# Nanobody substitutions against tellurite resistance protein TerB

The target is tellurite resistance protein TerB from Synechococcus sp. RSCCF101.

Target sequence: MDSLTAFAAIALTAVSWDGVLSQAGSRALRHELDYREPFASMKDGEMVALMDELLERMRRLGVHELMVEAAQALSPEQRRTAYAVAAEIMRSDGPLVEEERCMLGTLATTLSMEPGDAQRISSVMDVLHGSVVDCAMTV

Starting nanobody, numbered sequentially along the chain: DVQLVESGGGLVQPGGSLRLSCAASESSVLKHRAAWYRQGPGEQRELVAVINAFGFIYYADSVKGRFTISRDNAKNMVYLLMSNLRPEDTAVYYCNRGLGGPWGQGTQVTVSS

Here is the predicted structure of the unmutated complex.
């Protein structure tokens, strides 16, 4: 697959890795792709077909094999971008749960990311999703 | 097992609006592709709109800007809001998942002055 398809595949796995599609996760996926060239310039029919094909491929191969195929088509820099997008999408329903942390760990390994890069990206995502509401009491 | 049933058709004047509904027997509409098709008299069935599992949307050029597909997860419903209707929109409208599955009875839309 080419790098565009591979990037979309990683974003798709972040939404659908456990077989449950939330409305918040799906909206986050659309948001991440709508901002980004060349997805922002794709015709609607091409975008629908791409995502439908990738979902079918994931069902046929499984989440892990799709990640492996996608990783082979991404440069080191593109892998960091894909991880960051996945990390943000997985926070769309609220704070990460253990299964999501495990999936992001598996993704980082599959992308052959430096541990420091994955940790820095995760730290930034935690800051990005910090509460903007003060707690009157800390105890 | 998913069943999708169409409703909301009727007679309307040109320039008018209608909202078609597609009811799902189960909550799987939230996780599935839904599509609207239409078939005019003596015509082949044509694709009108698609909303996929992720909420990416396609419209046929003939309806783009006038029709809106949407999904209500809480009600297990998919809708087609049709605005600025024209006589050439007269057809039986069908919903399904766009997977070559069975066709229902559809809902008739007639646009006539």
């Amino acid at each position: 697959m080419d790098s565009l398809t591979a990037f979309a595949a990683i974003a798709l796995t972040a939404v659908s890795w456990d077989g449950v599609l939330s409305q918040a996760g799906s909206r986050a996926l659309r948001h991440e792709l709508d901002y980004r060239e060349p997805f922002a310039s794709m015709k609607d029919g091409e975008m629908v077909a791409l995502m439908d094909e990738l979902l079918e491929r994931m069902r046929r191969l499984g989440v892990h094999e799709l990640m492996v195929e996608a990783a082979q088509a991404l440069s080191p820099e593109q892998r960091r971008t894909a991880y960051a997008v996945a990390a943000e999408i997985m926070r769309s329903d609220g704070p990460l749960v253990e299964e999501e942390r495990c999936m992001l760990g598996t993704l980082a390994t599959t992308l052959s990311m430096e541990p420091g890069d994955a940790q820095r990206i995760s730290s930034v995502m935690d800051v990005l999703h910090g509460s903007v509401v003060d707690c009157a009491m800390t105890v | 097992d998913v069943q999708l049933v169409e409703s909301g058709g009727g007679l309307v004047q040109p320039g008018g609006s209608l909202r078609l509904s597609c009811a799902a027997s189960e909550s799987s509409v939230l996780k599935h592709r839904a599509a609207w098709y239409r078939q005019g008299p003596g015509e082949q069935r044509e694709l009108v709109a698609v909303i996929n599992a992720f909420g990416f949307i396609y419209y046929a050029d003939s309806v783009k800007g006038r029709f809106t597909i949407s999904r209500d997860n809480a009600k297990n419903m998919v809708y087609l809001l049709m605005s600025n209707l024209r006589p050439e929109d007269t057809a039986v409208y069908y919903c399904n998942r766009g997977l070559g599955g069975p066709w229902g009875q559809g809902t008739q839309v007639t646009v006539s002055s």

All structures, and all judgments of whether a change helps, harms or maintains binding, are computed rather than measured.

## The CDR2 region

What does Ile57Thr, in the binder's CDR2, do to binding?

Prediction: It scores below the starting design, which remains the baseline. Both side chains only graze target Asp44 and Val48, so the contacts do not explain the decline.

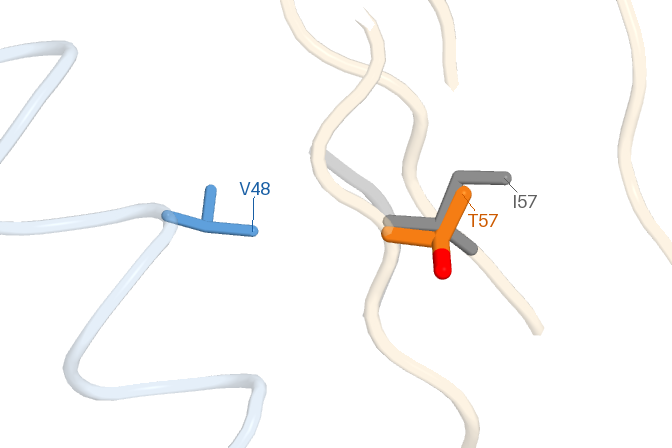
Ile57Thr near target Val48, with the old side chain in gray, the new one in orange and target residues in blue. In every panel, a dashed line is a polar contact in that particular model; only those that persist from model to model count as bonds in the text.

How does Val50Trp/Tyr58Lys compare with the baseline?

Prediction: Predicted binding is much weaker, and no reliable pose emerges. In the baseline, binder Val50 brushes target Val48 and binder Tyr58 rests on target Gly45. The bulky tryptophan or the lost tyrosine ring could be responsible.

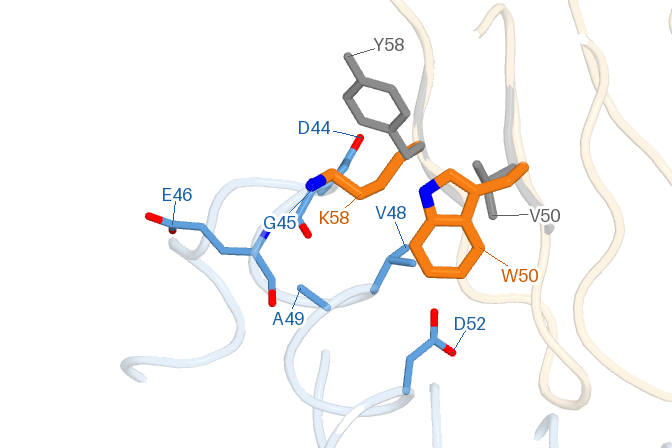
Val50Trp/Tyr58Lys laid onto the baseline pose, near target Asp44, Gly45, Val48 and Asp52.

What happens with Phe54Lys?

Prediction: Predicted affinity decreases sharply, leaving the binder's placement uncertain. Binder Phe54 sits among target Leu12, Val15, Leu21, Leu29, Met51 and Leu55, a hydrophobic pocket formed mostly by helices. Burying a charge there is probably costly.

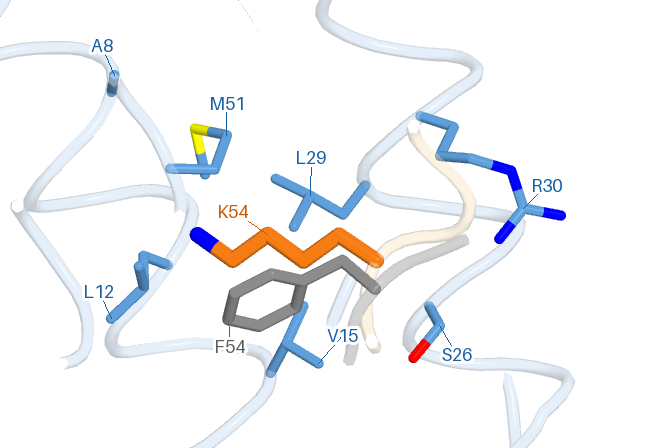
Phe54Lys overlaid on the baseline pose, among target Leu12, Val15, Leu29 and Met51.

## CDR1 and target Asp52

What is the effect of Arg33Met/Gly55Asp, spanning CDR1 and CDR2?

Prediction: The predicted effect is strongly negative, with no dependable pose. Methionine cannot form the salt bridge that binder Arg33 makes with target Asp52, while aspartate adds charge and restricts the backbone where binder Gly55 skims target Arg30. Either could matter.

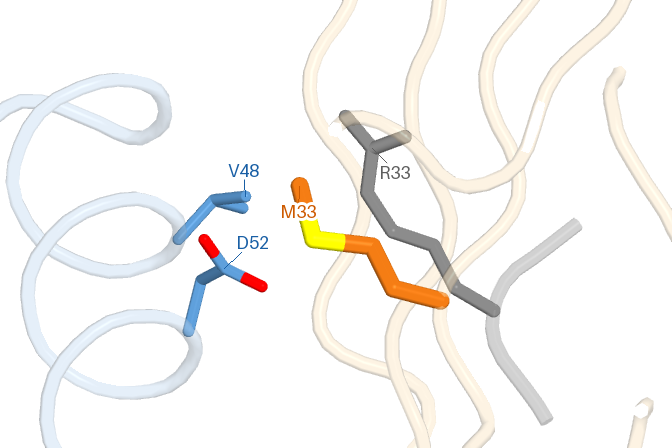
Arg33Met with target Val48 and Asp52.

How does Arg33Tyr fare?

Prediction: It scores far below the baseline and cannot be placed with confidence. The salt bridge to target Asp52 is no longer possible, and the rigid ring may be unable to aim its hydroxyl at that carboxylate.

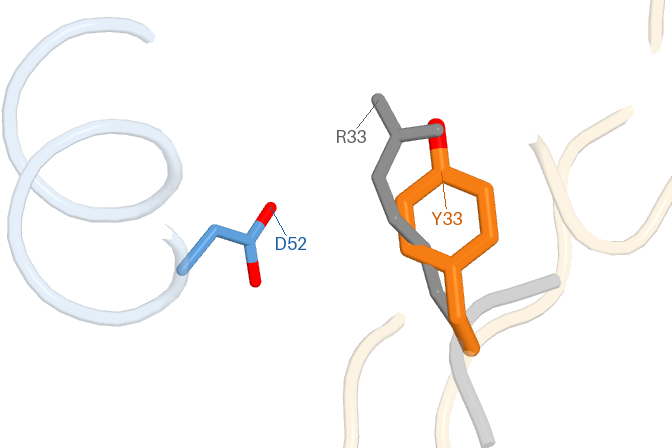
Arg33Tyr superimposed on the baseline pose beside target Asp52.

What does Arg33Ser do?

Prediction: Predicted binding is stronger, and this design becomes the baseline. Binder Ser33 hydrogen-bonds to target Asp52 in place of the salt bridge, and binder Lys31 gains a backbone hydrogen bond with target Arg59. A positive charge thus appears dispensable here, and the short side chain may let CDR1 settle closer.

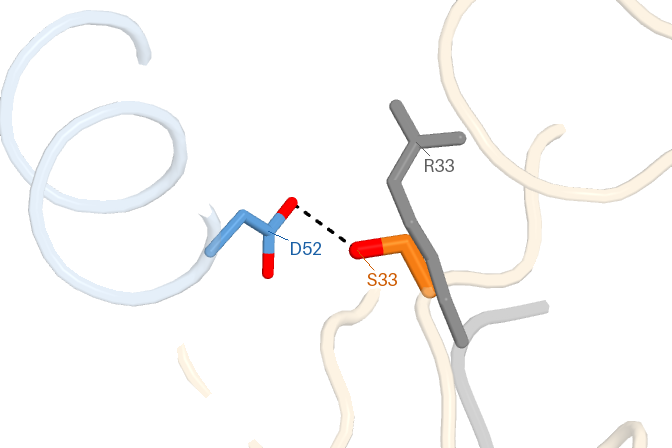
Arg33Ser beside target Asp52.

How does Ser33Asn compare with this baseline?

Prediction: Predicted affinity decreases greatly, and the pose becomes unreliable. Asparagine can donate hydrogen bonds too, but its amide may not meet target Asp52 as serine's hydroxyl or arginine's flexible side chain does. Geometry seems to count for more than polarity alone.

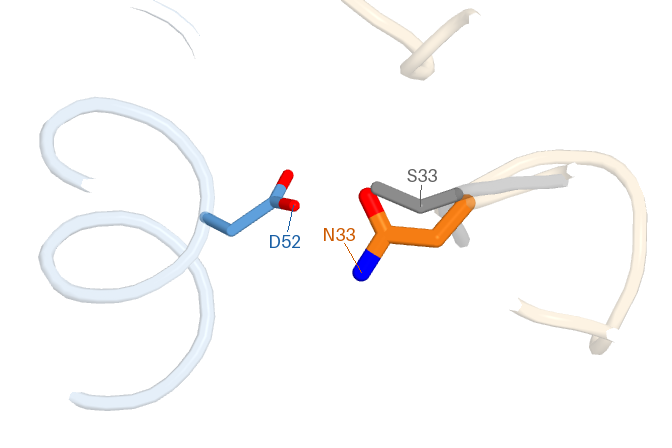
Ser33Asn laid onto the baseline pose next to target Asp52.

## The binding loops and the target's helices

What follows from Phe56Val in CDR2?

Prediction: The variant scores well below the baseline, without a trustworthy pose. Binder Phe56 lies against target Leu29, Arg30, Met47 and Met51. Valine is also hydrophobic, but probably too short to span this surface.

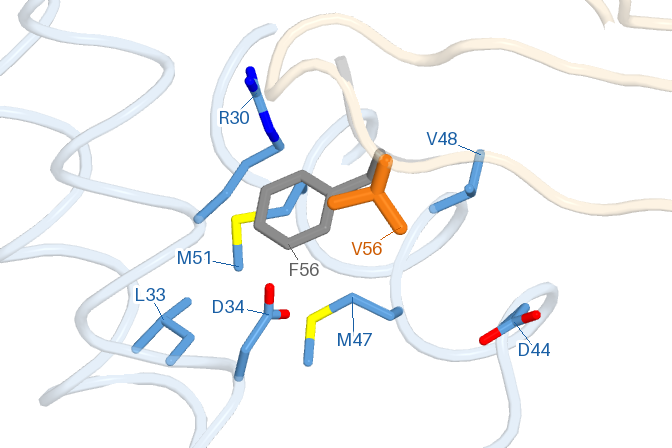
Phe56Val overlaid on the baseline pose, near target Arg30, Met47, Val48 and Met51.

What does Val50Leu/Asn52Trp do to binding?

Prediction: The predicted effect is large and negative, and the binder's position is uncertain. Binder Asn52 hydrogen-bonds to target Asp52, a bond that tryptophan is unlikely to reproduce in the same space. Leucine also adds bulk near target Val48, so the cause is not isolated.

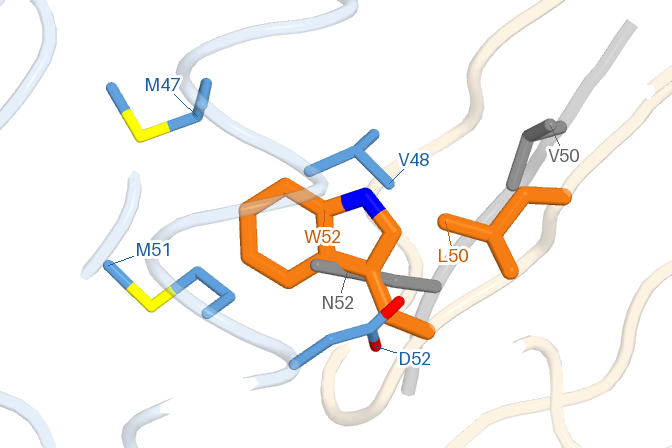
Val50Leu/Asn52Trp with target Met47, Val48, Met51 and Asp52.

How does Lys31Glu/Tyr58Leu fare?

Prediction: Predicted binding is far weaker. Binder Glu31 keeps the backbone hydrogen bond with target Arg59, and binder Leu58 rests on target Asp44 and Gly45 as tyrosine does. Binder Phe56 loses contact with target Leu29, but that small shift hardly explains so large a drop.

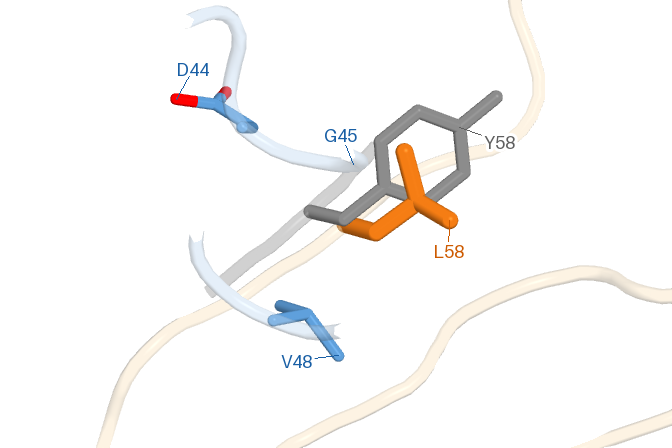
Tyr58Leu near target Asp44, Gly45 and Val48.

What is the effect of Phe54Leu/Tyr58Asp, both in CDR2?

Prediction: Predicted affinity increases, and the baseline takes on both substitutions. Binder Leu54 keeps target Leu12, Leu21 and Leu55 and the backbone hydrogen bond with target Arg30, giving up Val15 and Leu29 while picking up Met51. Binder Asp58 still lies against target Asp44 and Gly45, although it brings like charges together. Leucine may fit the pocket more comfortably, but neither substitution can be credited alone.

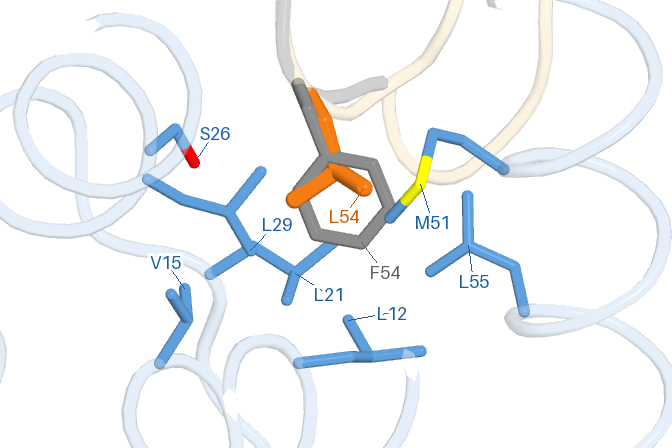
Phe54Leu among target Leu12, Val15, Leu21, Leu29, Met51 and Leu55.

## The CDR2 tip and its flanks

What happens with Gly55Trp?

Prediction: Predicted binding is essentially unchanged, and the baseline keeps Gly55. Where glycine skims target Arg30, tryptophan reaches target Ser22 and Gln23. Binder Leu54 gains contact with target Leu29 but loses its backbone hydrogen bond with Arg30, so gains and losses may cancel.

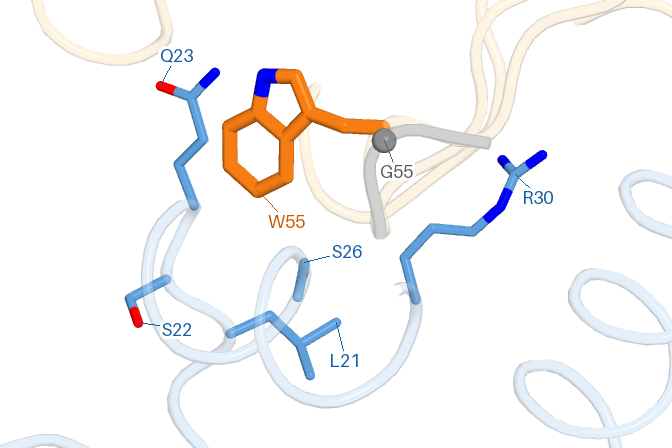
Gly55Trp near target Ser22, Gln23 and Arg30.

How does Phe56Asp compare with the baseline?

Prediction: Predicted affinity decreases steeply, and no convincing pose is found. Binder Phe56 here covers target Leu29, Arg30, Met47, Val48 and Met51. Aspartate could in principle pair with the arginine, but like valine it is short, and its charge suits this largely nonpolar patch poorly.

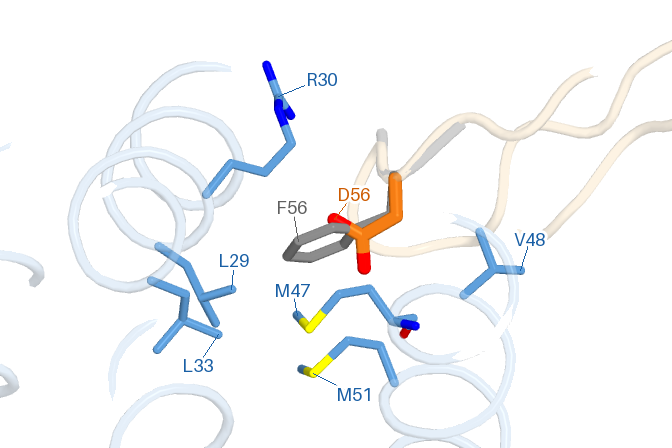
Phe56Asp superimposed on the baseline pose, near target Leu29, Arg30, Met47 and Met51.

What does Ala53Ile/Asp58Thr do?

Prediction: It scores far below the baseline. Binder Ile53 presses on target Leu21 and Leu55, which alanine only brushes, and binder Leu54 gains target Leu29. Binder Thr58 stays against target Asp44 and Gly45 without the like charge. These changes look helpful, so the contacts leave the result unexplained.

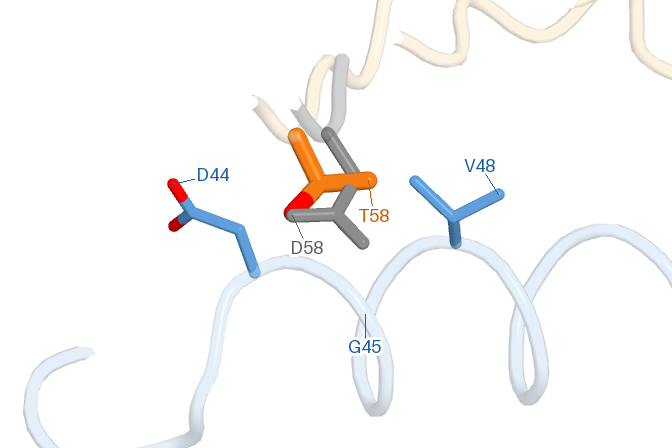
Asp58Thr beside target Asp44, Gly45 and Val48.

What follows from Gly55Glu/Phe56Val?

Prediction: Predicted binding is much weaker, with the pose in doubt. Phe56Val alone has a similar effect on an earlier baseline, so removing the ring from the patch around target Met47 and Met51 may suffice. Glutamate near target Arg30 offers no evident rescue.

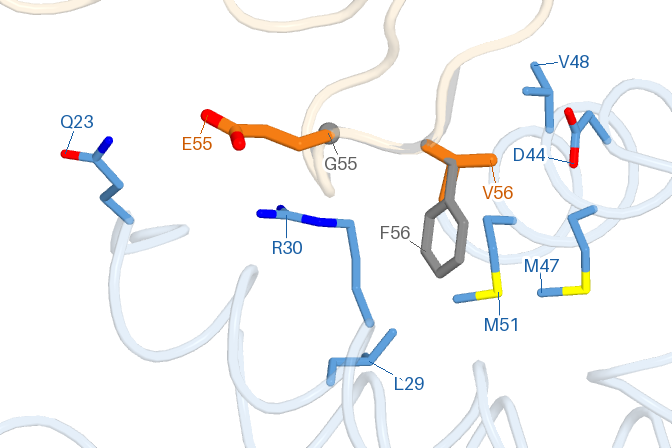
Gly55Glu/Phe56Val laid onto the baseline pose, near target Gln23, Arg30, Met47 and Met51.

How does Ile57Lys fare?

Prediction: It scores about level with the baseline, which retains Ile57. Lysine, like isoleucine, only grazes target Asp44 and Val48 and forms no salt bridge. The position seems peripheral, though that leaves the earlier decline with threonine unexplained.

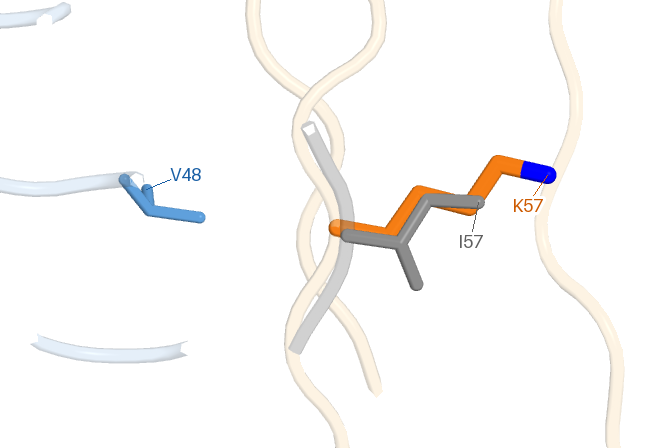
Ile57Lys near target Val48.

What is the effect of Leu54Asp?

Prediction: The predicted effect is strongly negative, and the binder has no reliable placement. Binder Leu54 nestles against target Leu12, Leu21, Met51 and Leu55. Aspartate has a similar shape but carries a charge, and together with the lysine trial this suggests that the pocket rejects charge of either sign.

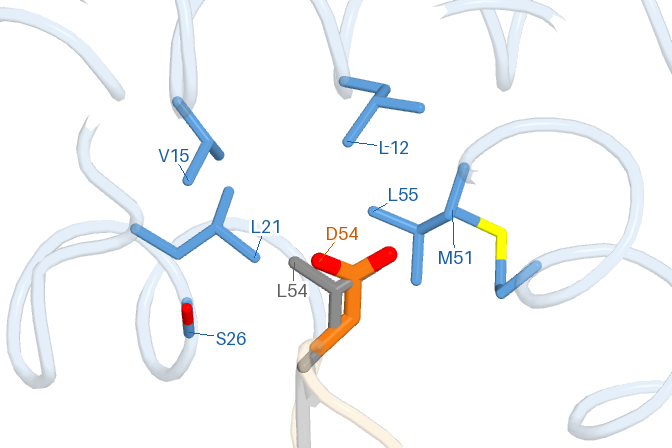
Leu54Asp overlaid on the baseline pose, among target Leu12, Leu21, Met51 and Leu55.

## The whole interface

The best design carries Arg33Ser/Phe54Leu/Tyr58Asp. Its predicted binding is much stronger than the starting nanobody's, and its interface is modelled with moderate confidence.

Final sequence: DVQLVESGGGLVQPGGSLRLSCAASESSVLKHSAAWYRQGPGEQRELVAVINALGFIDYADSVKGRFTISRDNAKNMVYLLMSNLRPEDTAVYYCNRGLGGPWGQGTQVTVSS

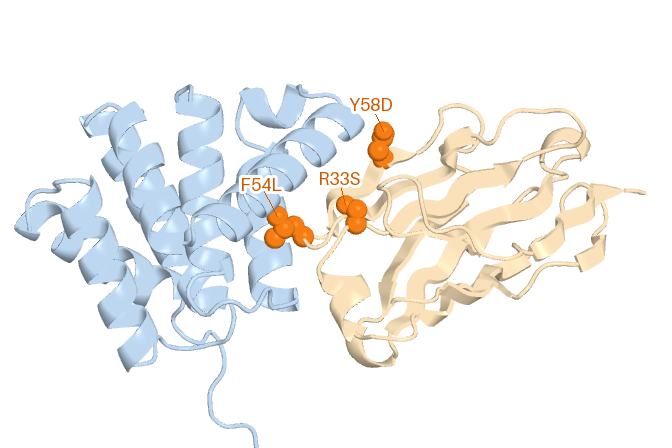
The final complex, with the target in pale blue, the binder in pale orange and side chains that differ from the start as orange spheres.

The predictions favor a hydrophobic core supplied by CDR2. Binder position 54 needs a nonpolar side chain, leucine or phenylalanine, in the pocket lined by target Leu12, Leu21, Met51 and Leu55. Position 56 does best with phenylalanine across target Leu29, Arg30, Met47, Val48 and Met51. Avoid charge at either position and short side chains at 56.

Beside this core, the predictions favor well-placed hydrogen bonds to target Asp52 from binder Ser33 and Asn52. Arginine is workable at 33, whereas tyrosine and asparagine are best avoided. Enlarging binder residues 50, 52 or 53 fares poorly, though each is tested only alongside another substitution.

At the edges, binder position 55 accepts tryptophan and position 57 accepts lysine without predicted gain, while threonine at 57 is disfavored. Binder Asp58 is tolerated next to target Asp44 in combination with Leu54, but its own contribution is unknown.